# Binder mutants against Osmotically-inducible protein Y

The target is Osmotically-inducible protein Y (OsmY) from Betaproteobacteria, possibly a single domain of it. The binder is a 79-residue helical minibinder. Every structure and binding effect on this page is computed; nothing has been measured.

Target sequence: MRMLPTLIAALATLVFTGAQAQQPNDGSAPETSAFKGLDKNNDGSLSPAEVAGNKEIAKRFKAFDANKDGKLQEPEYLKAAQDNTKRVAADSAITTKVKSGLLFAKGIPSTAISVETYEGRVQLSGFVENKDQIATAGKIAGDVSSVKKVQNDLKVK

Starting design: SEADDRAFIRATARFIDRLLDRDADELDDRDDRRRFRRLKRRLRRMRRAMRGDVTFAEVGRFLLRNPDDLHEFAERLDV

Folding the sequences together gives this model.
Amino acid sequence: MRMLPTLIAALATLVFTGAQAQQPNDGSAPETSAFKGLDKNNDGSLSPAEVAGNKEIAKRFKAFDANKDGKLQEPEYLKAAQDNTKRVAADSAITTKVKSGLLFAKGIPSTAISVETYEGRVQLSGFVENKDQIATAGKIAGDVSSVKKVQNDLKVK
Amino acid sequence: SEADDRAFIRATARFIDRLLDRDADELDDRDDRRRFRRLKRRLRRMRRAMRGDVTFAEVGRFLLRNPDDLHEFAERLDV
């Protein structure tokens, strides 16, 4: 169990989000293969068009284009992919702490509450019994120190 | 942070201890008693692991693999 702590943590974190998108291994070797698959003209760099189908790389394109030539060379792409991996791991840890806090709270219907996290912003959604549960769930989510913002979309059923 | 992770682990241990303090005989249904006894065995295993070095990921994975059972029995037993 402990023999693969980083991989286990990454897998557990990704499973926690229950994301519909596949979250495979984001290590450097798989991203080298992903880079080559995106580099359609085989020129050792990626244009904005070549990354357009990968929202997280496209979002990071300008920030990681270190030489500002309008393209991502492989080292720049790998850094952008690594940054997204760190973001996924951080968001997954937040989701885990929020869901667990809801579970630990007496009187909160934790399994009826959906928790989505992106860049430290938490969205709560679902149907609960009363407005006090809405407020308590929002407080629980906001008390997680790495949470930047809570969007509390809970409704009374 | 490491401090937040340790606080999370301690809160989980307290929650597990509250469930472990309950008896399956408090449940009326035979199948529910059997389900709760199975859950308690997993809780004891995790609780023993928590006396050593456990990671945030190990504890989080344990909680999220069993969410419906944990919530169900915590609610029914007023934990």

## Starting design

The binder's helices 1 and 3 face the target. From helix 1, D5 forms a salt bridge with the target's K97 and D4 hydrogen bonds to its S145. F8 lies against the target's T96 and S100, while A11, T12 and F15 gather around its F104. R18 hydrogen bonds to the backbone of F104.

From helix 3, F56 covers the target's A93, T96 and K97. L63, L64 and L70 add nonpolar contacts, and H71 hydrogen bonds to the backbone of the target's I108. Near the binder's C-terminus, D78 pairs with the target's K106. This design is the first baseline.

## F15L + D53G + G60F

F15, on helix 1, rests against the target's L103 and F104. D53, in a loop, has no steady target contact, and G60, on helix 3, only grazes the target's T96. The triple mutant comes out far behind the baseline in the prediction, and the model no longer places it reliably on the target. Leucine lacks phenylalanine's ring and a phenylalanine at 60 is far bulkier than glycine, so either could plausibly hurt; the trial cannot separate them. The baseline stays.

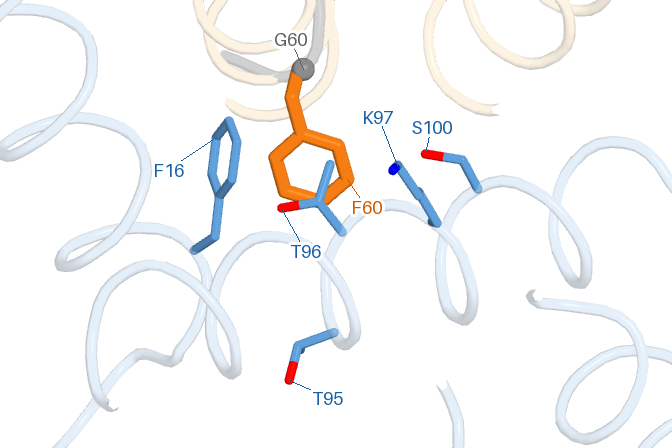
Close-up of G60F laid onto the earlier pose, near the target's F16, T95, T96, K97 and S100; old side chain gray, new one orange, target residues blue. Throughout, dashed lines are the polar contacts of just the one model drawn; the text goes by what most predictions agree on, which may be fewer bonds.

## D4Q + R61M + H71M

D4 hydrogen bonds to the target's S145. R61 has no steady target contact. H71 hydrogen bonds to the backbone of I108 and lies against P109 and T111. In the prediction this mutant falls far behind, again without a dependable placement. A likely factor is lost polarity and charge: glutamine is neutral, and methionine cannot replace histidine's hydrogen bond. The baseline is unchanged.

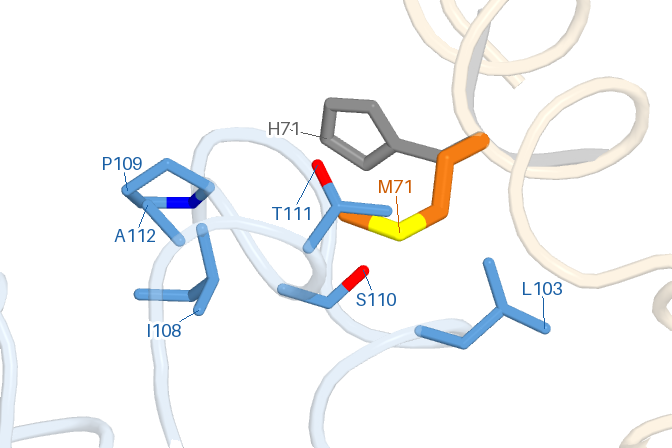
Close-up of H71M laid onto the earlier pose, with the target's L103, I108, P109, S110, T111 and A112.

## L64W

L64, on helix 3, sits against the target's T96 and K99. Changed alone to tryptophan, it comes out ahead in the prediction and becomes the new baseline. The pose shifts: W64 now touches K99, S100 and L103 and hydrogen bonds to S100. H71 gains contact with L103, while L70 loses it. The larger aromatic side chain, which can also hydrogen bond, probably suits this mixed surface.

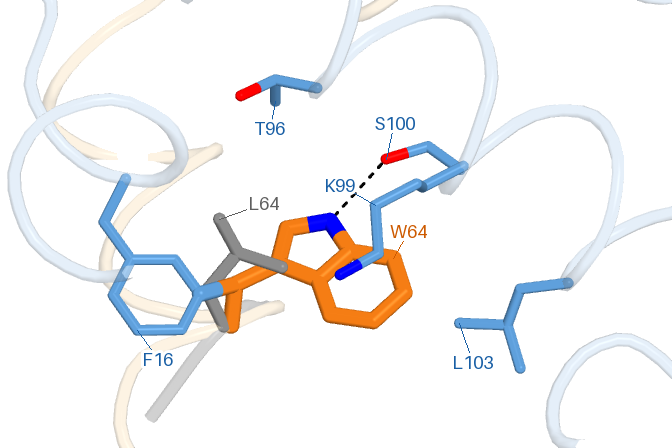
Close-up of L64W, with the old binder laid onto the new pose, near the target's F16, T96, K99, S100 and L103.

## T12L + F15M + A57D

T12 and F15 both lie against the target's F104, and F15 also meets L103. A57, on helix 3, has only a marginal contact with F16. The prediction puts this mutant far behind the baseline, with no trustworthy pose. Swapping an aromatic ring for a flexible methionine may weaken the contact with F104, but the new charge at 57 could equally contribute. None of the three mutations is kept.

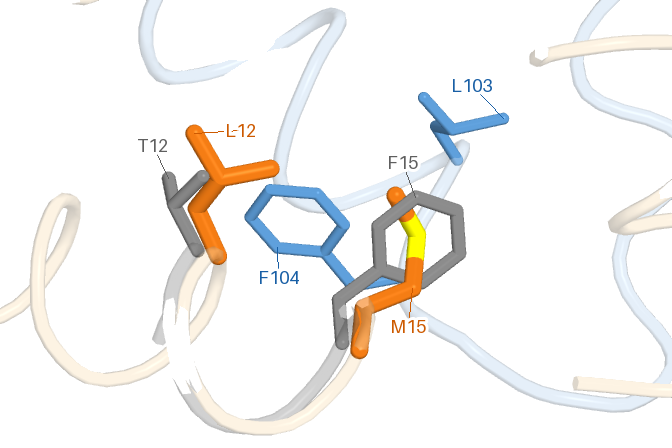
Close-up of F15M and T12L laid onto the earlier pose, with the target's L103 and F104.

## V79T

V79, at the binder's C-terminal end, brushes the target's K106. As a single mutation, threonine comes out level with the baseline in the prediction, so valine stays. T79 makes light contact with F104 and K106, and R61 loses its contact with F16. Both side chains are small and sit at the margin of the interface, which probably explains the indifference.

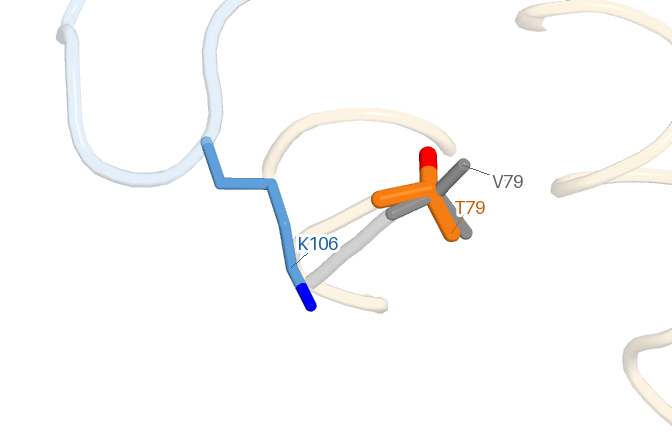
Close-up of V79T beside the target's K106.

## R65W + L70Q + E75L

All three residues are on helix 3 and touch the target lightly: R65 at F16, L70 at L103 and E75 at T111. The mutant comes out far behind in the prediction, and the baseline holds. The binder adopts a different pose, in which W65 grazes the target's Q23 and P24 while Q70 and L75 have no steady contact. Polar glutamine is a poor match for a leucine such as L103, though the trial does not show which mutation displaces the binder.

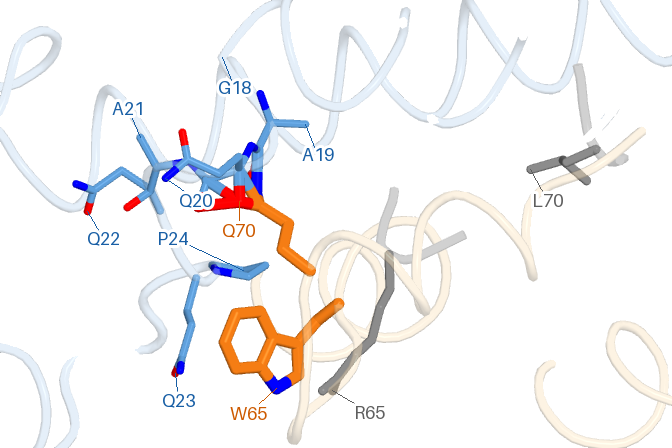
Close-up of R65W and L70Q, with the old binder laid onto the new pose, near the target's G18, A19, Q20, A21, Q22, Q23 and P24.

## G60A + P67Y

G60 skims the target's F16 and T96, and P67, further along helix 3, has no steady target contact. Together the mutations come out ahead in the prediction, and both are carried forward. Y67 now lies against the target's K99, L103, S110 and T111, and hydrogen bonds to S110 and to the backbone of K99. A60 still touches T96 only lightly. L70 regains L103, while W64 trades its contacts with L103 and its S100 hydrogen bond for T95 and T96. Tyrosine's ring and hydroxyl plausibly drive the gain, but G60A is not tested apart.

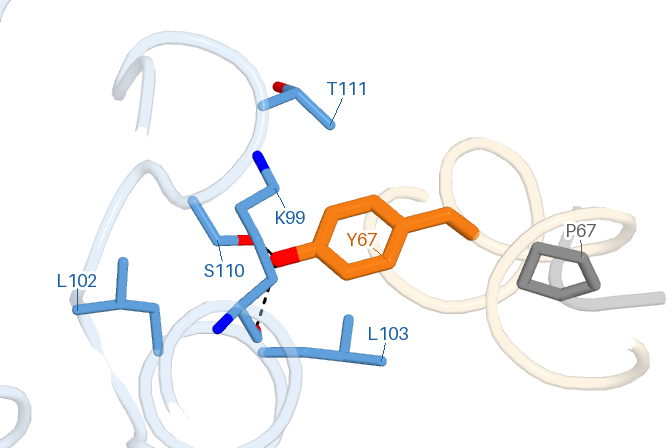
Close-up of P67Y with the target's K99, L102, L103, S110 and T111.

## L70S + V79K

L70 lies against the target's L103, and V79 brushes K106. This mutant comes out behind the baseline in the prediction, so neither mutation is adopted. S70 still reaches L103, whereas K79 has no steady contact. Serine is smaller and more polar, so it probably offers that leucine less; lysine near the target's K106 also brings like charges together.

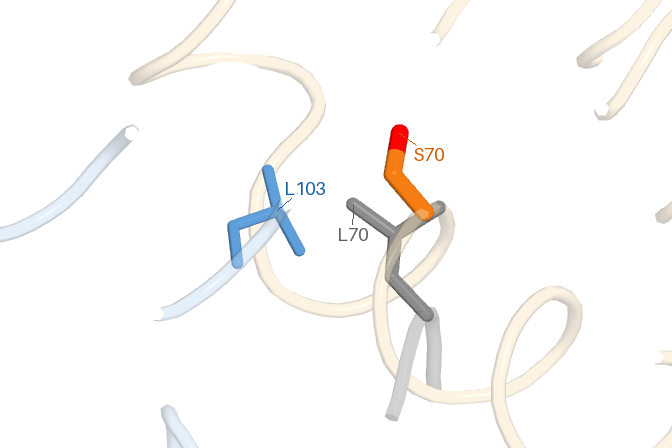
Close-up of L70S beside the target's L103.

## D4E + W64L + Y67L

D4 contacts the target's K97 and hydrogen bonds to S145. W64 covers T95, T96 and K99, and Y67 spans K99, L103, S110 and T111 with its two hydrogen bonds. The triple mutant lands far behind in the prediction, leaving the baseline in place. E4 actually gains a salt bridge with K97 and more bonding around S145 and S146. L64, however, moves to the target's L11, and L67 only skims L7 and L103. Leucine cannot supply tyrosine's hydrogen bonds, a likely part of the loss.

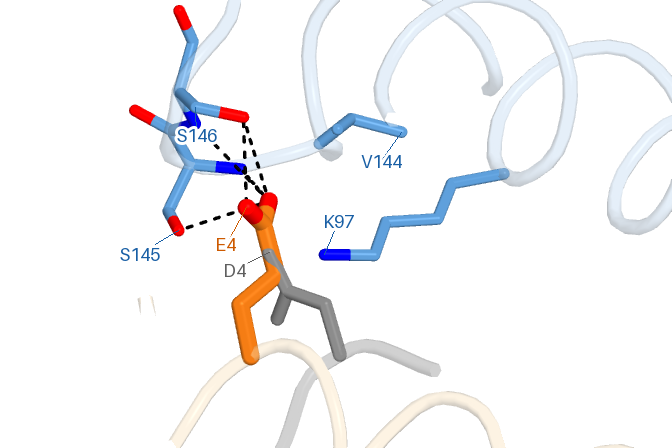
Close-up of D4E with the target's K97, V144, S145 and S146.

## D4E + A11K + W64L

D4 and W64 start from the contacts just described, and A11, on helix 1, lies against the target's F104. This mutant comes out ahead in the prediction, and all three mutations enter the baseline. E4 forms a salt bridge with K97 and hydrogen bonds to S145, including its backbone. K11 keeps the contact with F104, and L64 retains only K99. Nearby, A60 settles on T96, and L63 adds S100 and L103. Glutamate's longer acidic side chain may help it reach K97, but the contacts do not show how the credit divides.

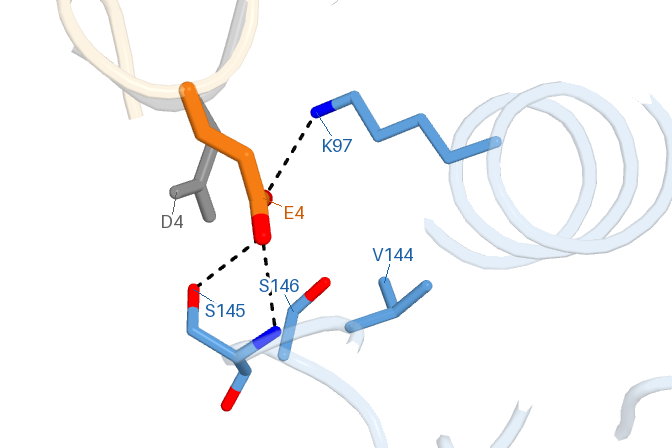
Close-up of D4E with the target's K97, V144, S145 and S146.

## A49W + E58N + A60Q

A49, on helix 2, and E58, on helix 3, have no steady target contact; A60 lies against T96. The prediction finds no real difference from the baseline, which stays. Q60 keeps T96 and adds hydrogen bonds to T96 and S92, while W49 and N58 remain without steady contacts. The added polar contacts may be offset by the cost of stripping water from glutamine.

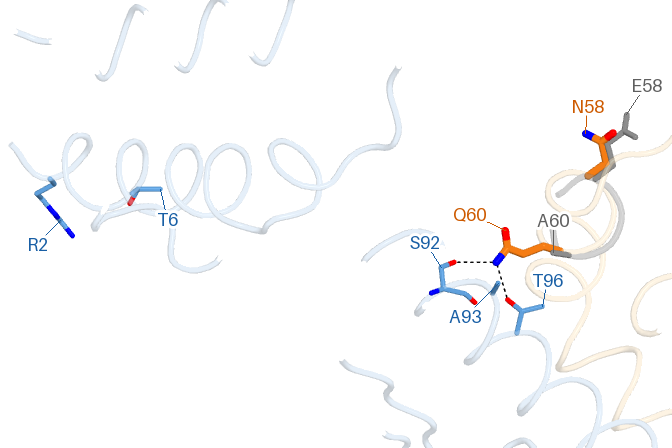
Close-up of A60Q and E58N with the target's R2, T6, S92, A93 and T96.

## E4Y + F15I

E4 holds K97 through a salt bridge and S145 through hydrogen bonds, while F15 contacts L103 and F104. The double mutant comes out far behind in the prediction and loses any reliable placement, so the baseline remains. Tyrosine lacks the negative charge that pairs with K97, and isoleucine lacks an aromatic ring; either loss could matter.

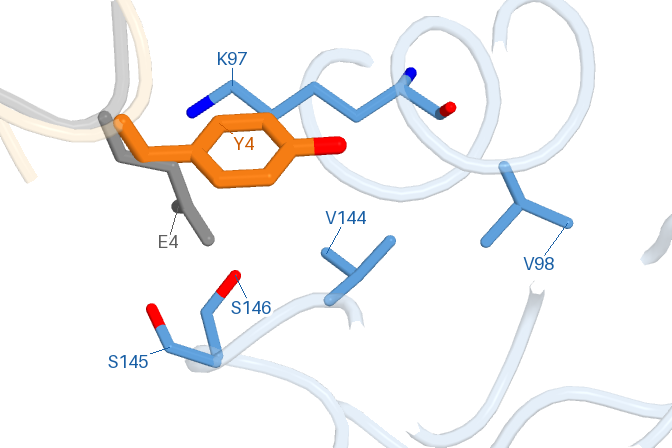
Close-up of E4Y laid onto the earlier pose, with the target's K97, V98, V144, S145 and S146.

## R61Q + H71N

R61 has no steady target contact, and H71 lies against the target's S110 and T111. The mutant comes out behind the baseline in the prediction and is not kept. Q61 grazes T13, while N71 touches L103 and T111 and hydrogen bonds to S110. These contacts do not explain the drop, although asparagine's smaller, non-aromatic side chain may be a poorer fit.

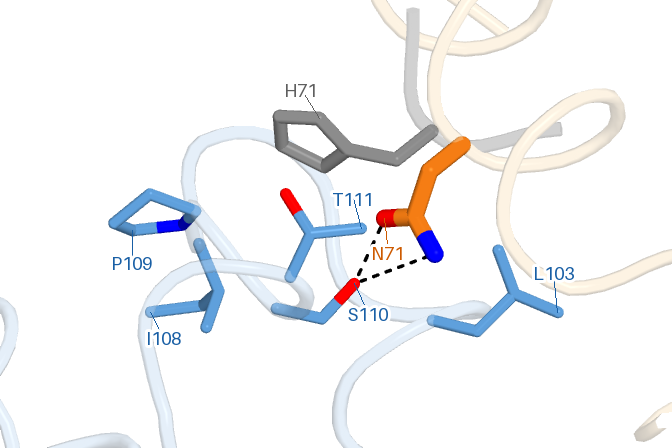
Close-up of H71N with the target's L103, I108, P109, S110 and T111.

## E4D + A57G + E58Q

E4 has its salt bridge to K97 and its bonds to S145; A57 and E58 have no steady target contact. In the prediction this mutant ties with the baseline, which is retained. D4 still touches K97 and hydrogen bonds to S145, but the salt bridge is gone, as is A60's contact with T96. Aspartate keeps the negative charge beside a lysine, which may be why little changes.

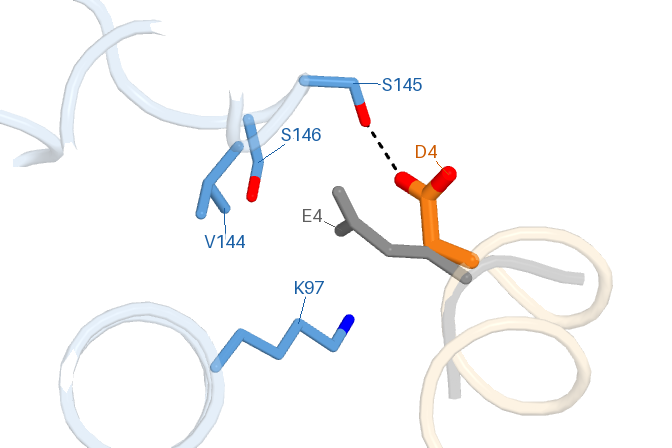
Close-up of E4D with the target's K97, V144, S145 and S146.

## D5N + A49R + D68E

D5 forms a salt bridge with K97, A49 has no steady target contact, and D68 skims T111. The mutant comes out about even with the baseline in the prediction, so nothing changes. N5 replaces the salt bridge with a hydrogen bond to K97, E68 moves against P5, and H71 gains a hydrogen bond to the backbone of I108. The new contacts may compensate for the lost charge at position 5.

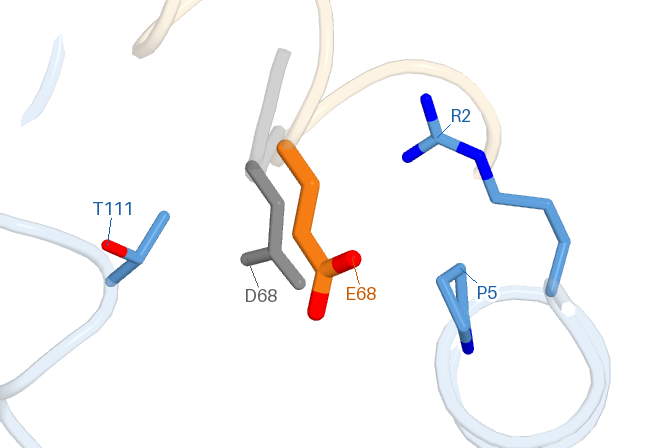
Close-up of D68E with the target's R2, P5 and T111.

## F8K

F8, on helix 1, lies against the target's T96, K97 and S100. This single mutation comes out far behind in the prediction, with no dependable pose, and the baseline keeps its phenylalanine. Lysine gives up a nonpolar ring and places a positive charge near the target's K97, a likely source of repulsion.

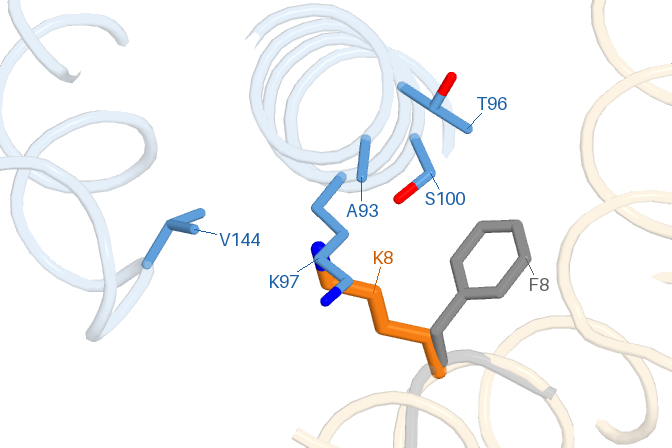
Close-up of F8K laid onto the earlier pose, with the target's A93, T96, K97, S100 and V144.

## F15M + G52Y + L64A

F15 covers L103 and F104, G52 sits in a loop without steady target contact, and L64 rests against K99. The mutant comes out behind in the prediction, and the baseline stands. M15 keeps both of its contacts, but A64 shifts to F16, and T12 and L63 lose F104. D78 gains a salt bridge with K106. Alanine's smaller nonpolar surface may contribute, though the three mutations are not separated.

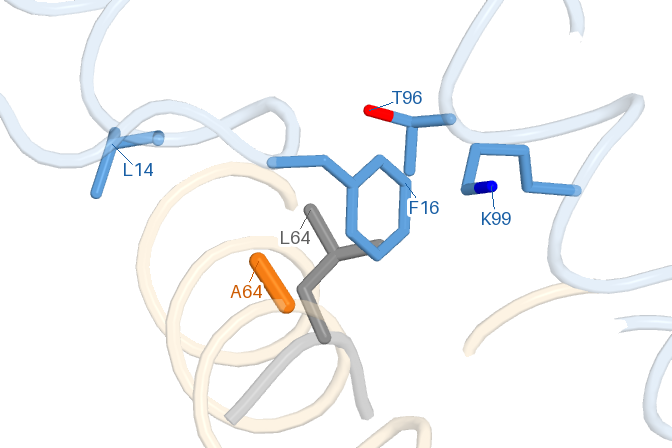
Close-up of L64A with the target's L14, F16, T96 and K99.

## Final design

The best design overall is the D4E + A11K + W64L mutant. Relative to the start it carries D4E, A11K, G60A and P67Y, with position 64 back to leucine. It comes out far ahead of the starting design in the prediction, with a confidently modelled interface.

Final design: SEAEDRAFIRKTARFIDRLLDRDADELDDRDDRRRFRRLKRRLRRMRRAMRGDVTFAEVARFLLRNYDDLHEFAERLDV

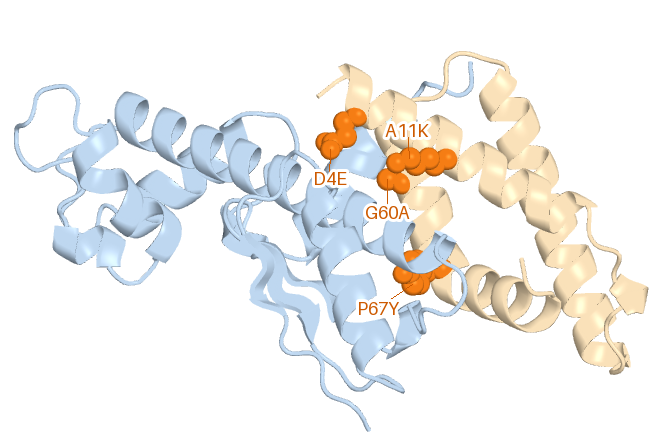
The whole final complex, target pale blue and binder pale orange, with side chains that differ from the start as orange spheres.

## What this target wants from a binder

The predictions favor a nonpolar helical face on the target's T96, S100, L103 and F104, edged with acids near K97. Position 8 gives the clearest lesson: keep phenylalanine and avoid lysine. Phenylalanine is also favored at 15, where leucine, isoleucine and methionine all fall behind, though always alongside other mutations.

Position 4 favors an acid facing K97 and S145. Aspartate and glutamate perform similarly, while glutamine and tyrosine appear only in mutants that fall far behind. At position 5, asparagine seems tolerable in place of aspartate.

On helix 3, tyrosine at 67 is favored for combining a ring with hydrogen bonding near K99 and S110. Position 64 accepts tryptophan or leucine, while alanine looks too small. Leucine at 70 suits L103 better than serine or glutamine appear to, and histidine at 71 is safer than methionine or asparagine; companion mutations blur both readings. Position 60 accepts alanine or glutamine, but phenylalanine is a risk.

Above all, the predictions favor protecting the nonpolar contacts and the acids near K97, and they warn against placing positive charge beside that lysine. Extra hydrogen bonds at the edge do not reliably bring a gain.